Target, the probable dual-specificity RNA methyltransferase RlmN from Bacteroidota: MESCKKDIRNITREELALLFEKNSSPKFRINQVLEWIWKHYESDFNKMTNIGANDIDFLNKNFIINKLEISTFTTSVDGTIKFLFEIDKNRVVEGVLIPQLNRLTACISSQVGCSLACKFCATGKLKMYRNLTAGEIYDQVFSINRYAIKKFKKPITNIVFMGMGEPLLNVKNVLTSINYITGSYGMGMSAKRITVSTVGITKIIRKIADMNPNFNLAISLHAANNTTRNEIMEINKSNNLEDLQDALTYFYKKTAIKPTYEYVLLKGINDSIEDAKKLITFCRKIPSKVNLIEYNKVENTPYEKTGIKRTKLFLDTLEKNNILVKFRRSRGEDIGAACGQLATQNK

Starting design, an 88-residue minibinder: NTEKKIKKLIKELQKLEKKLDKVLDDDDDDDDNEKFLDLLEEFHEVFMELFEVLNKSNINFEEVIKKYSKPIPFLFAFFFVVSSFFKQ

The site combines a greasy patch on the target (Leu169, Val171, Ile201, Ile204, Met211), flanking lysines (Lys172, Lys203, Lys207), and a region around Tyr129 and Gly165. The binder covers it mainly with helices 2 and 4, helped by helix 1. Every residue numbered above 88 belongs to the target, and the rest belong to the binder.

All structures here are computed, so every effect on binding is a prediction rather than a measurement. Each candidate is compared with the baseline, the best design so far, beginning with the starting design.

## Candidate 1: V81A and F86R

With V81A and F86R, the design ranks worse. In helix 4, Val81 rests against target Glu166 and Leu169, which the smaller alanine only grazes. Arg86 trades the phenylalanine's contacts with Lys125 and Leu126 for Gly340, and the binder shifts. Both substitutions remove hydrophobic surface, so either could be responsible.

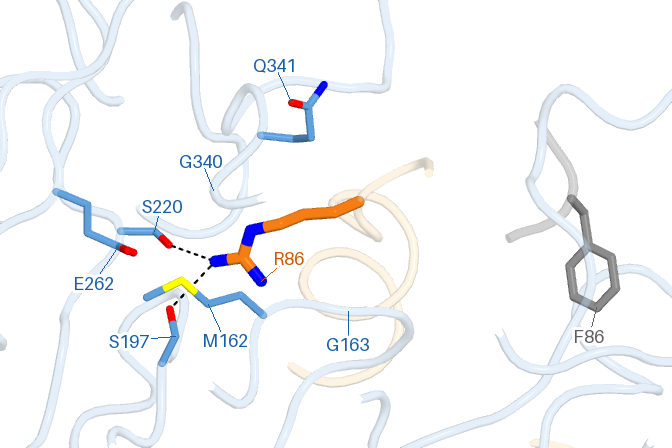
F86R near target Gly163, Gly340 and Gln341, with the old binder overlaid on the new pose, the old side chain gray, the new one orange and target residues blue. The close-ups each come from a single predicted structure, whose polar contacts are dashed; the text counts only contacts that most of the models share.

## Candidate 2: F36Q and D38I

F36Q and D38I make a far poorer predicted binder. Both lie in helix 2. Glutamine keeps the contact Phe36 has with target Lys207 but loses Ile204, while isoleucine cannot replace the salt bridge from Asp38 to Lys172. Binder Asn33 also loses its hydrogen bond to Lys207. Putting a polar group beside a hydrophobic partner, and the reverse beside a charge, plausibly explains the drop.

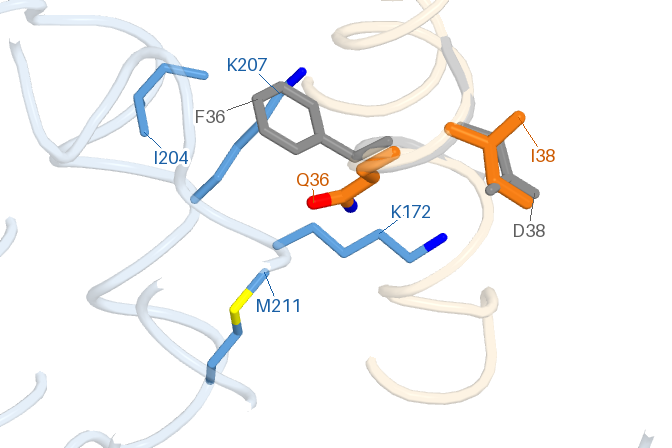
F36Q and D38I with target Lys172, Ile204, Lys207 and Met211.

## Candidate 3: E17N and F51W

Combining E17N with F51W leaves the ranking about the same. Neutral Asn17 in helix 1 gives up a salt bridge to target Lys203, and the larger Trp51 in helix 2 only brushes Leu126, where phenylalanine sits snugly. Neither original contact appears essential. The starting design remains the baseline.

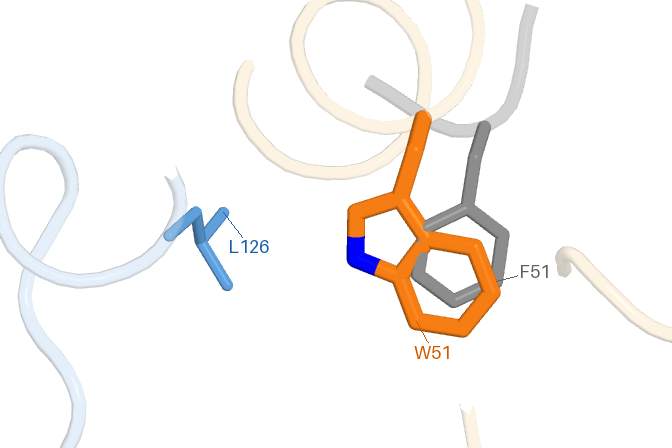
F51W beside target Leu126.

## Candidate 4: N33Y and S84D

N33Y and S84D are predicted to destabilize the complex greatly. Asn33 hydrogen-bonds to target Lys207 and touches Met211, but tyrosine keeps only Met211. In helix 4, Ser84 hardly meets the target, whereas aspartate reaches Thr344 and the Gln345 backbone. That gain may not repay the lost hydrogen bond, or the new charge may itself be costly.

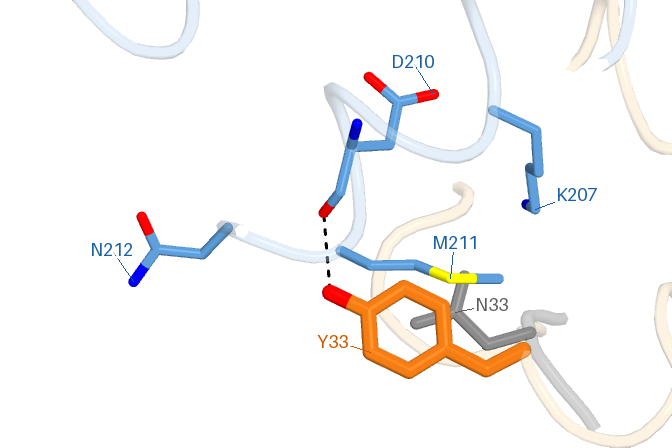
N33Y among target Lys207, Asp210, Met211 and Asn212.

## Candidate 5: F76Y and V81I

The candidate carrying F76Y and V81I ranks better. Tyr76 lies against target Ser238, just as phenylalanine does. Ile81 retains Glu166 and Leu169 and, with one more carbon, extends to Val199, Ile201 and Ile235. Fuller hydrophobic packing could explain the gain, but binder His44 also acquires hydrogen bonds to Tyr129 and the Leu169 backbone. Both substitutions enter the baseline.

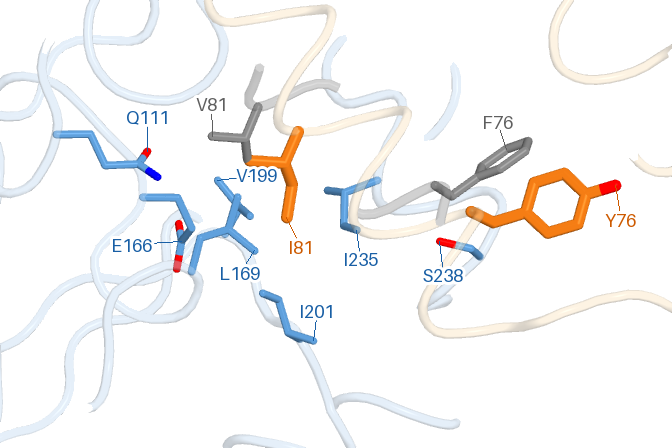
V81I and F76Y with target Glu166, Leu169, Val199, Ile201, Ile235 and Ser238.

## Candidate 6: M48F and K87Q

Adding M48F and K87Q makes the design less likely to bind, by the model. Phe48 in helix 2 still meets target Tyr129, though a rigid ring may fit less easily than methionine. Gln87, in the terminal loop, loses the lysine's salt bridge to Glu234 and its backbone hydrogen bond to Lys347. The binder also moves, leaving several possible causes.

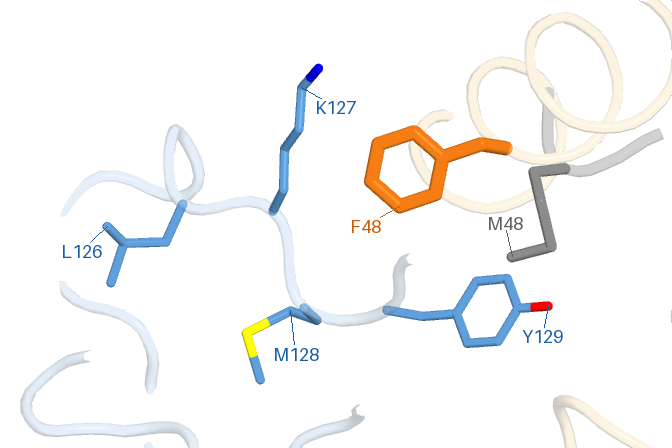
M48F beside target Leu126, Lys127, Met128 and Tyr129.

## Candidate 7: D32W and P73Q

D32W together with P73Q ranks far worse. The original residues, in helices 2 and 4, scarcely reach the target. Trp32 now presses against Val171, Lys207 and Met211, and Gln73 hydrogen-bonds to Thr202 and Asn239. However, the binder is displaced, and its Asn33 and Phe36 lose their hold on Lys207. The new contacts seem to come at the expense of a better existing fit.

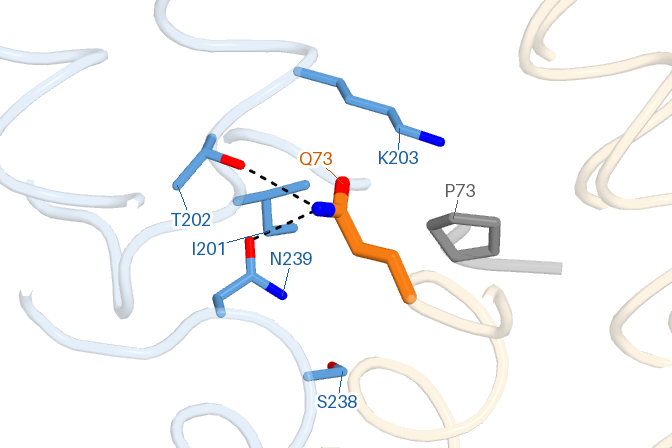
P73Q near target Thr202, Lys203, Ser238 and Asn239.

## Candidate 8: H44V and F85I

H44V and F85I yield a better predicted binder. Val44 exchanges the histidine's hydrogen bonds for hydrophobic contact with target Leu169. Ile85 keeps Gly165 and adds Glu166, giving up Gln111, Val112, Gly113 and Tyr129. The binder resettles, bringing its Phe51 onto Tyr129 and its Glu52 into a hydrogen bond with the Met128 backbone. Smaller side chains may permit this arrangement, and both are carried forward.

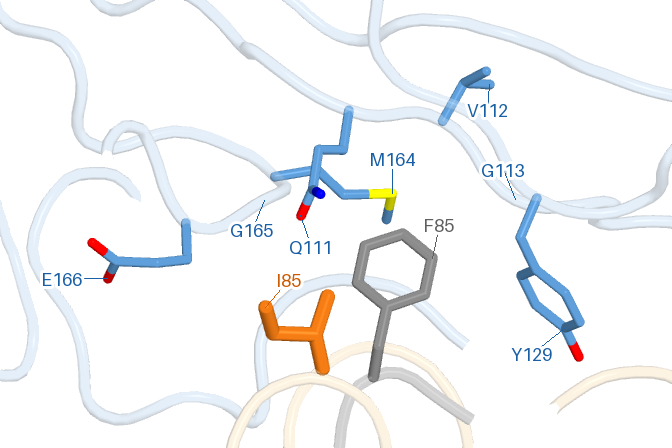
F85I with target Gln111, Tyr129, Gly165 and Glu166.

## Candidate 9: F78T and I85Y

F78T and I85Y are predicted to stabilize the complex further. Thr78 in helix 4 preserves contact with target Leu169 despite its smaller size. Tyr85 adds Met164 and Ala343 to the isoleucine's partners and hydrogen-bonds to the Gly165 backbone. A ring with a polar tip seems suited to this glycine-rich loop, although the pair cannot be separated. This becomes the baseline.

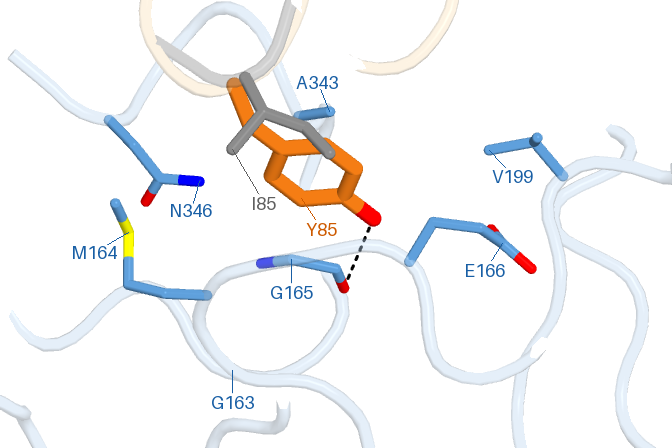
I85Y against target Met164, Gly165, Glu166 and Ala343.

## Candidate 10: F51M and Y85F

Introducing F51M and Y85F gives a poorer predicted binder. Met51 makes only glancing contact with target Tyr129, and binder Glu52 and Asn55 lose their hydrogen bonds to Met128 and Tyr129. Phe85 retains the ring's packing but lacks the hydroxyl, and the bond to Gly165 disappears. Either aromatic packing at 51 or hydrogen bonding at 85 could account for the difference.

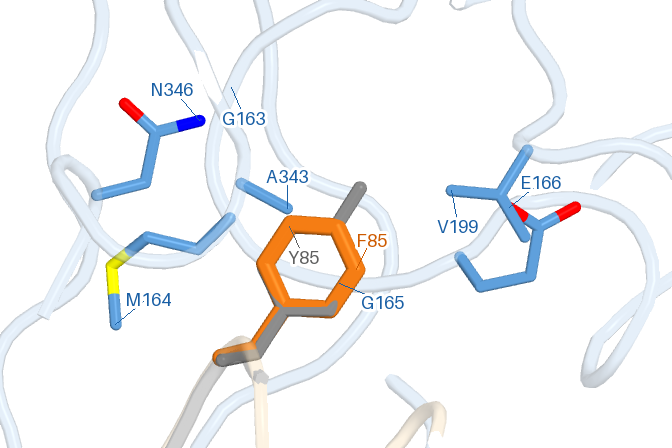
Y85F against target Met164, Gly165, Ala343 and Asn346.

## Candidate 11: D28S and D38N

With D28S and D38N, predicted binding is essentially unchanged. Ser28, in a loop, touches target Asp210, where aspartate has no lasting contact. Asn38 replaces the salt bridge to Lys172 with a hydrogen bond, suggesting that a neutral polar partner suffices while binder Glu41 supplies a charge. Neither substitution is kept.

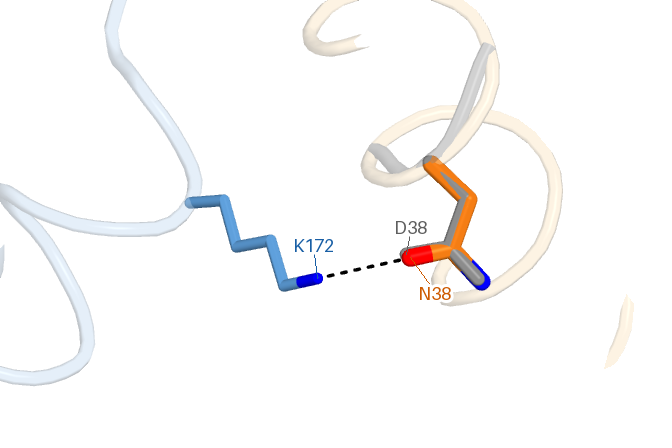
D38N facing target Lys172.

## Candidate 12: D27K and E41M

D27K plus E41M ranks about level with the baseline. Loop position 27 stays clear of the target with either charge. Met41 in helix 2 lies along Lys172 instead of forming a salt bridge. Lysine's hydrocarbon stem can accept such packing, and binder Asp38 still pairs with its charge. The baseline stands.

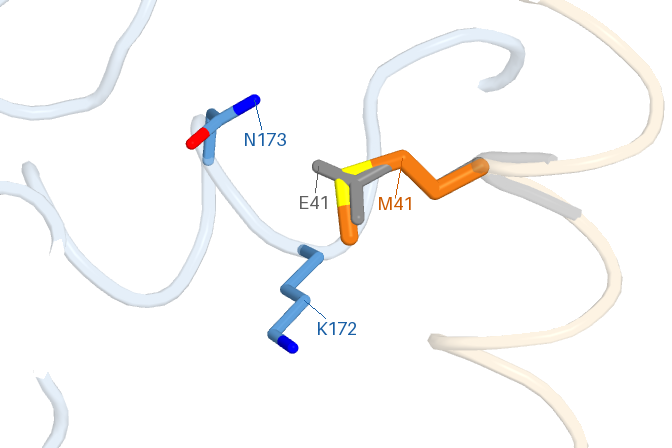
E41M near target Lys172 and Asn173.

## Candidate 13: D38N and M48I

Pairing D38N with M48I makes the design far less likely to bind, by the model. Asn38 again hydrogen-bonds to target Lys172, a change tolerated in candidate 11, so suspicion falls on M48I. Isoleucine still touches Tyr129, but binder Glu52 and Asn55 lose their contacts with it. Taken with candidate 6, this suggests that flexible, unbranched methionine fits here more readily than a branched chain or a ring.

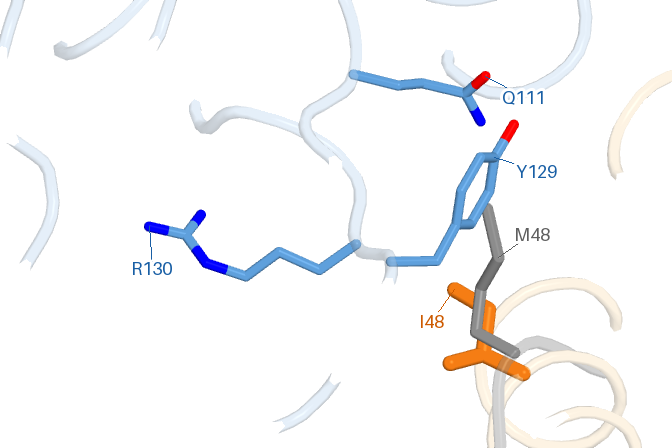
M48I with target Gln111, Tyr129 and Arg130.

## Candidate 14: D27E and F86W

D27E and F86W have little effect on the complex's predicted stability. Glu27 just reaches target Asp210 and Tyr250. Trp86 covers the same residues that Phe86 covers in the current baseline: Gln111, Val112, Gly113, Tyr129 and Met164. This surface apparently accepts either ring without rewarding the larger one, and the baseline is retained.

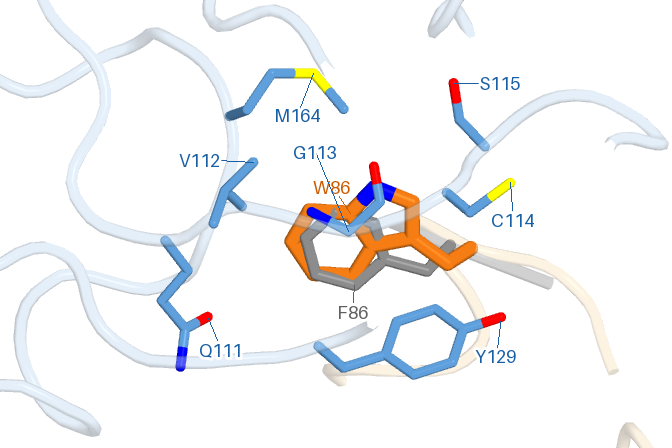
F86W over target Gln111, Val112, Gly113, Tyr129 and Met164.

## Candidate 15: K56R and I81V

A design with K56R and I81V ranks much like the baseline. Arg56 in helix 2 reaches target Ala122 and hydrogen-bonds to the Cys121 backbone, where lysine makes no stable contact. Val81 now touches the same residues as isoleucine. Unless the two effects cancel, the extra carbon introduced in candidate 5 matters little in this pose. Lys56 and Ile81 stay.

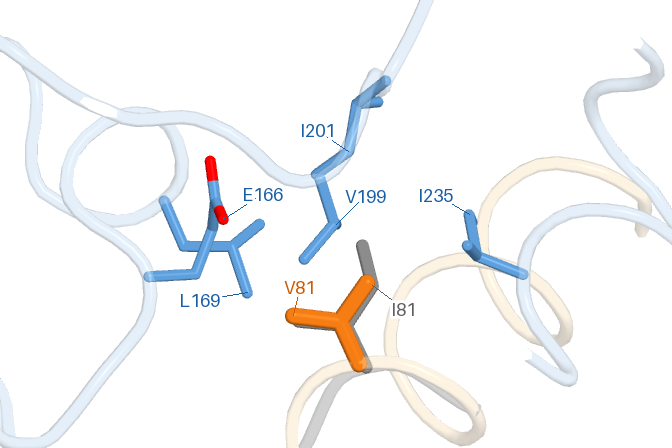
I81V among target Glu166, Leu169, Val199, Ile201 and Ile235.

## Candidate 16: L24F and V44Y

L24F and V44Y are predicted to destabilize the complex substantially. Phe24 in helix 1 adds target Ile204 to the leucine's contacts with Lys203 and Lys207. Tyr44 keeps Leu169, reaches Arg130 and Asn131, and hydrogen-bonds to Gln111. These gains do not explain the decline, though crowding by either ring is possible.

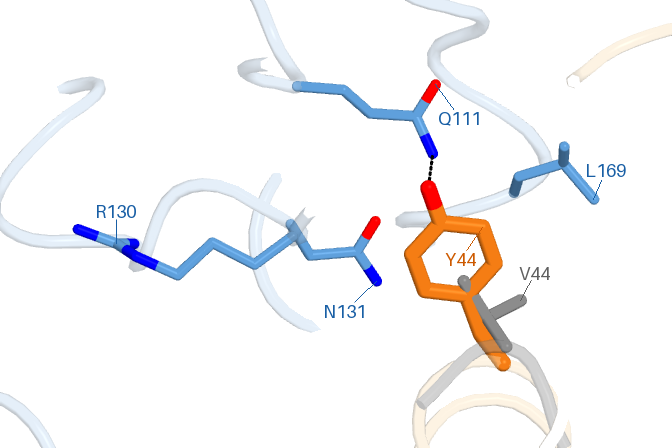
V44Y with target Gln111, Arg130, Asn131 and Leu169.

## Candidate 17: L40Q and F80T

After L40Q and F80T, the design is about as likely to bind, by the model. Gln40 in helix 2 loses the leucine's contact with target Ile204 but hydrogen-bonds to the backbone of Leu168 and Val171, which may offset the cost of burying a polar group. Thr80 in helix 4 keeps Glu234 and adds Ile235, so a ring seems unnecessary there. Neither is adopted.

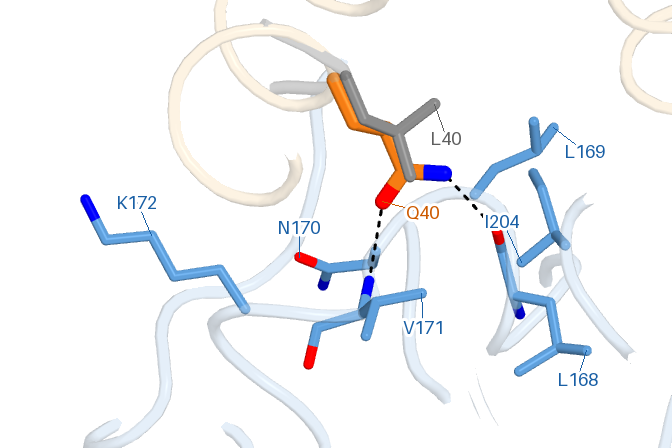
L40Q near target Leu168, Leu169, Val171 and Ile204.

## What this target wants from a binder

The best design overall is candidate 9, which carries H44V, F76Y, F78T, V81I and F85Y relative to the start. It ranks far better than the starting design, and its interface is predicted with confidence.

Final sequence: NTEKKIKKLIKELQKLEKKLDKVLDDDDDDDDNEKFLDLLEEFVEVFMELFEVLNKSNINFEEVIKKYSKPIPFLYATFFIVSSYFKQ

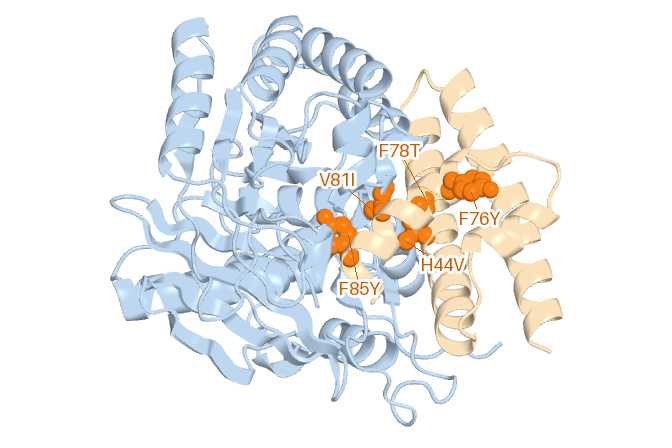
The final complex, with the target pale blue, the binder pale orange and side chains that differ from the start as orange spheres.

Because substitutions come in pairs, most preferences are inferred. The predictions favor a hydrophobic core, with binder Phe36 and Leu37 over target Val171, Ile204 and Met211, compact Val44 and Thr78 against Leu169, and isoleucine or valine at 81 near Val199, Ile201 and Ile235. They favor tyrosine at 85, bonded to the Gly165 backbone, and an aromatic residue at 86. Around target Tyr129, they favor flexible Met48 and a ring at 51, supported by hydrogen bonds from Glu52 and Asn55.

At the rim, the predictions favor keeping binder Asn33 bonded to Lys207 and at least one acid, at 38 or 41, facing Lys172. Positions 27, 28, 40 and 80 appear more tolerant.

They disfavor candidates that strip hydrophobic surface from 36, 81 or 86, put a branch or ring at 48, or add bulky rings at 24, 32, 33 or 44. Extra contacts alone do not make a better predicted binder, especially when they displace existing ones.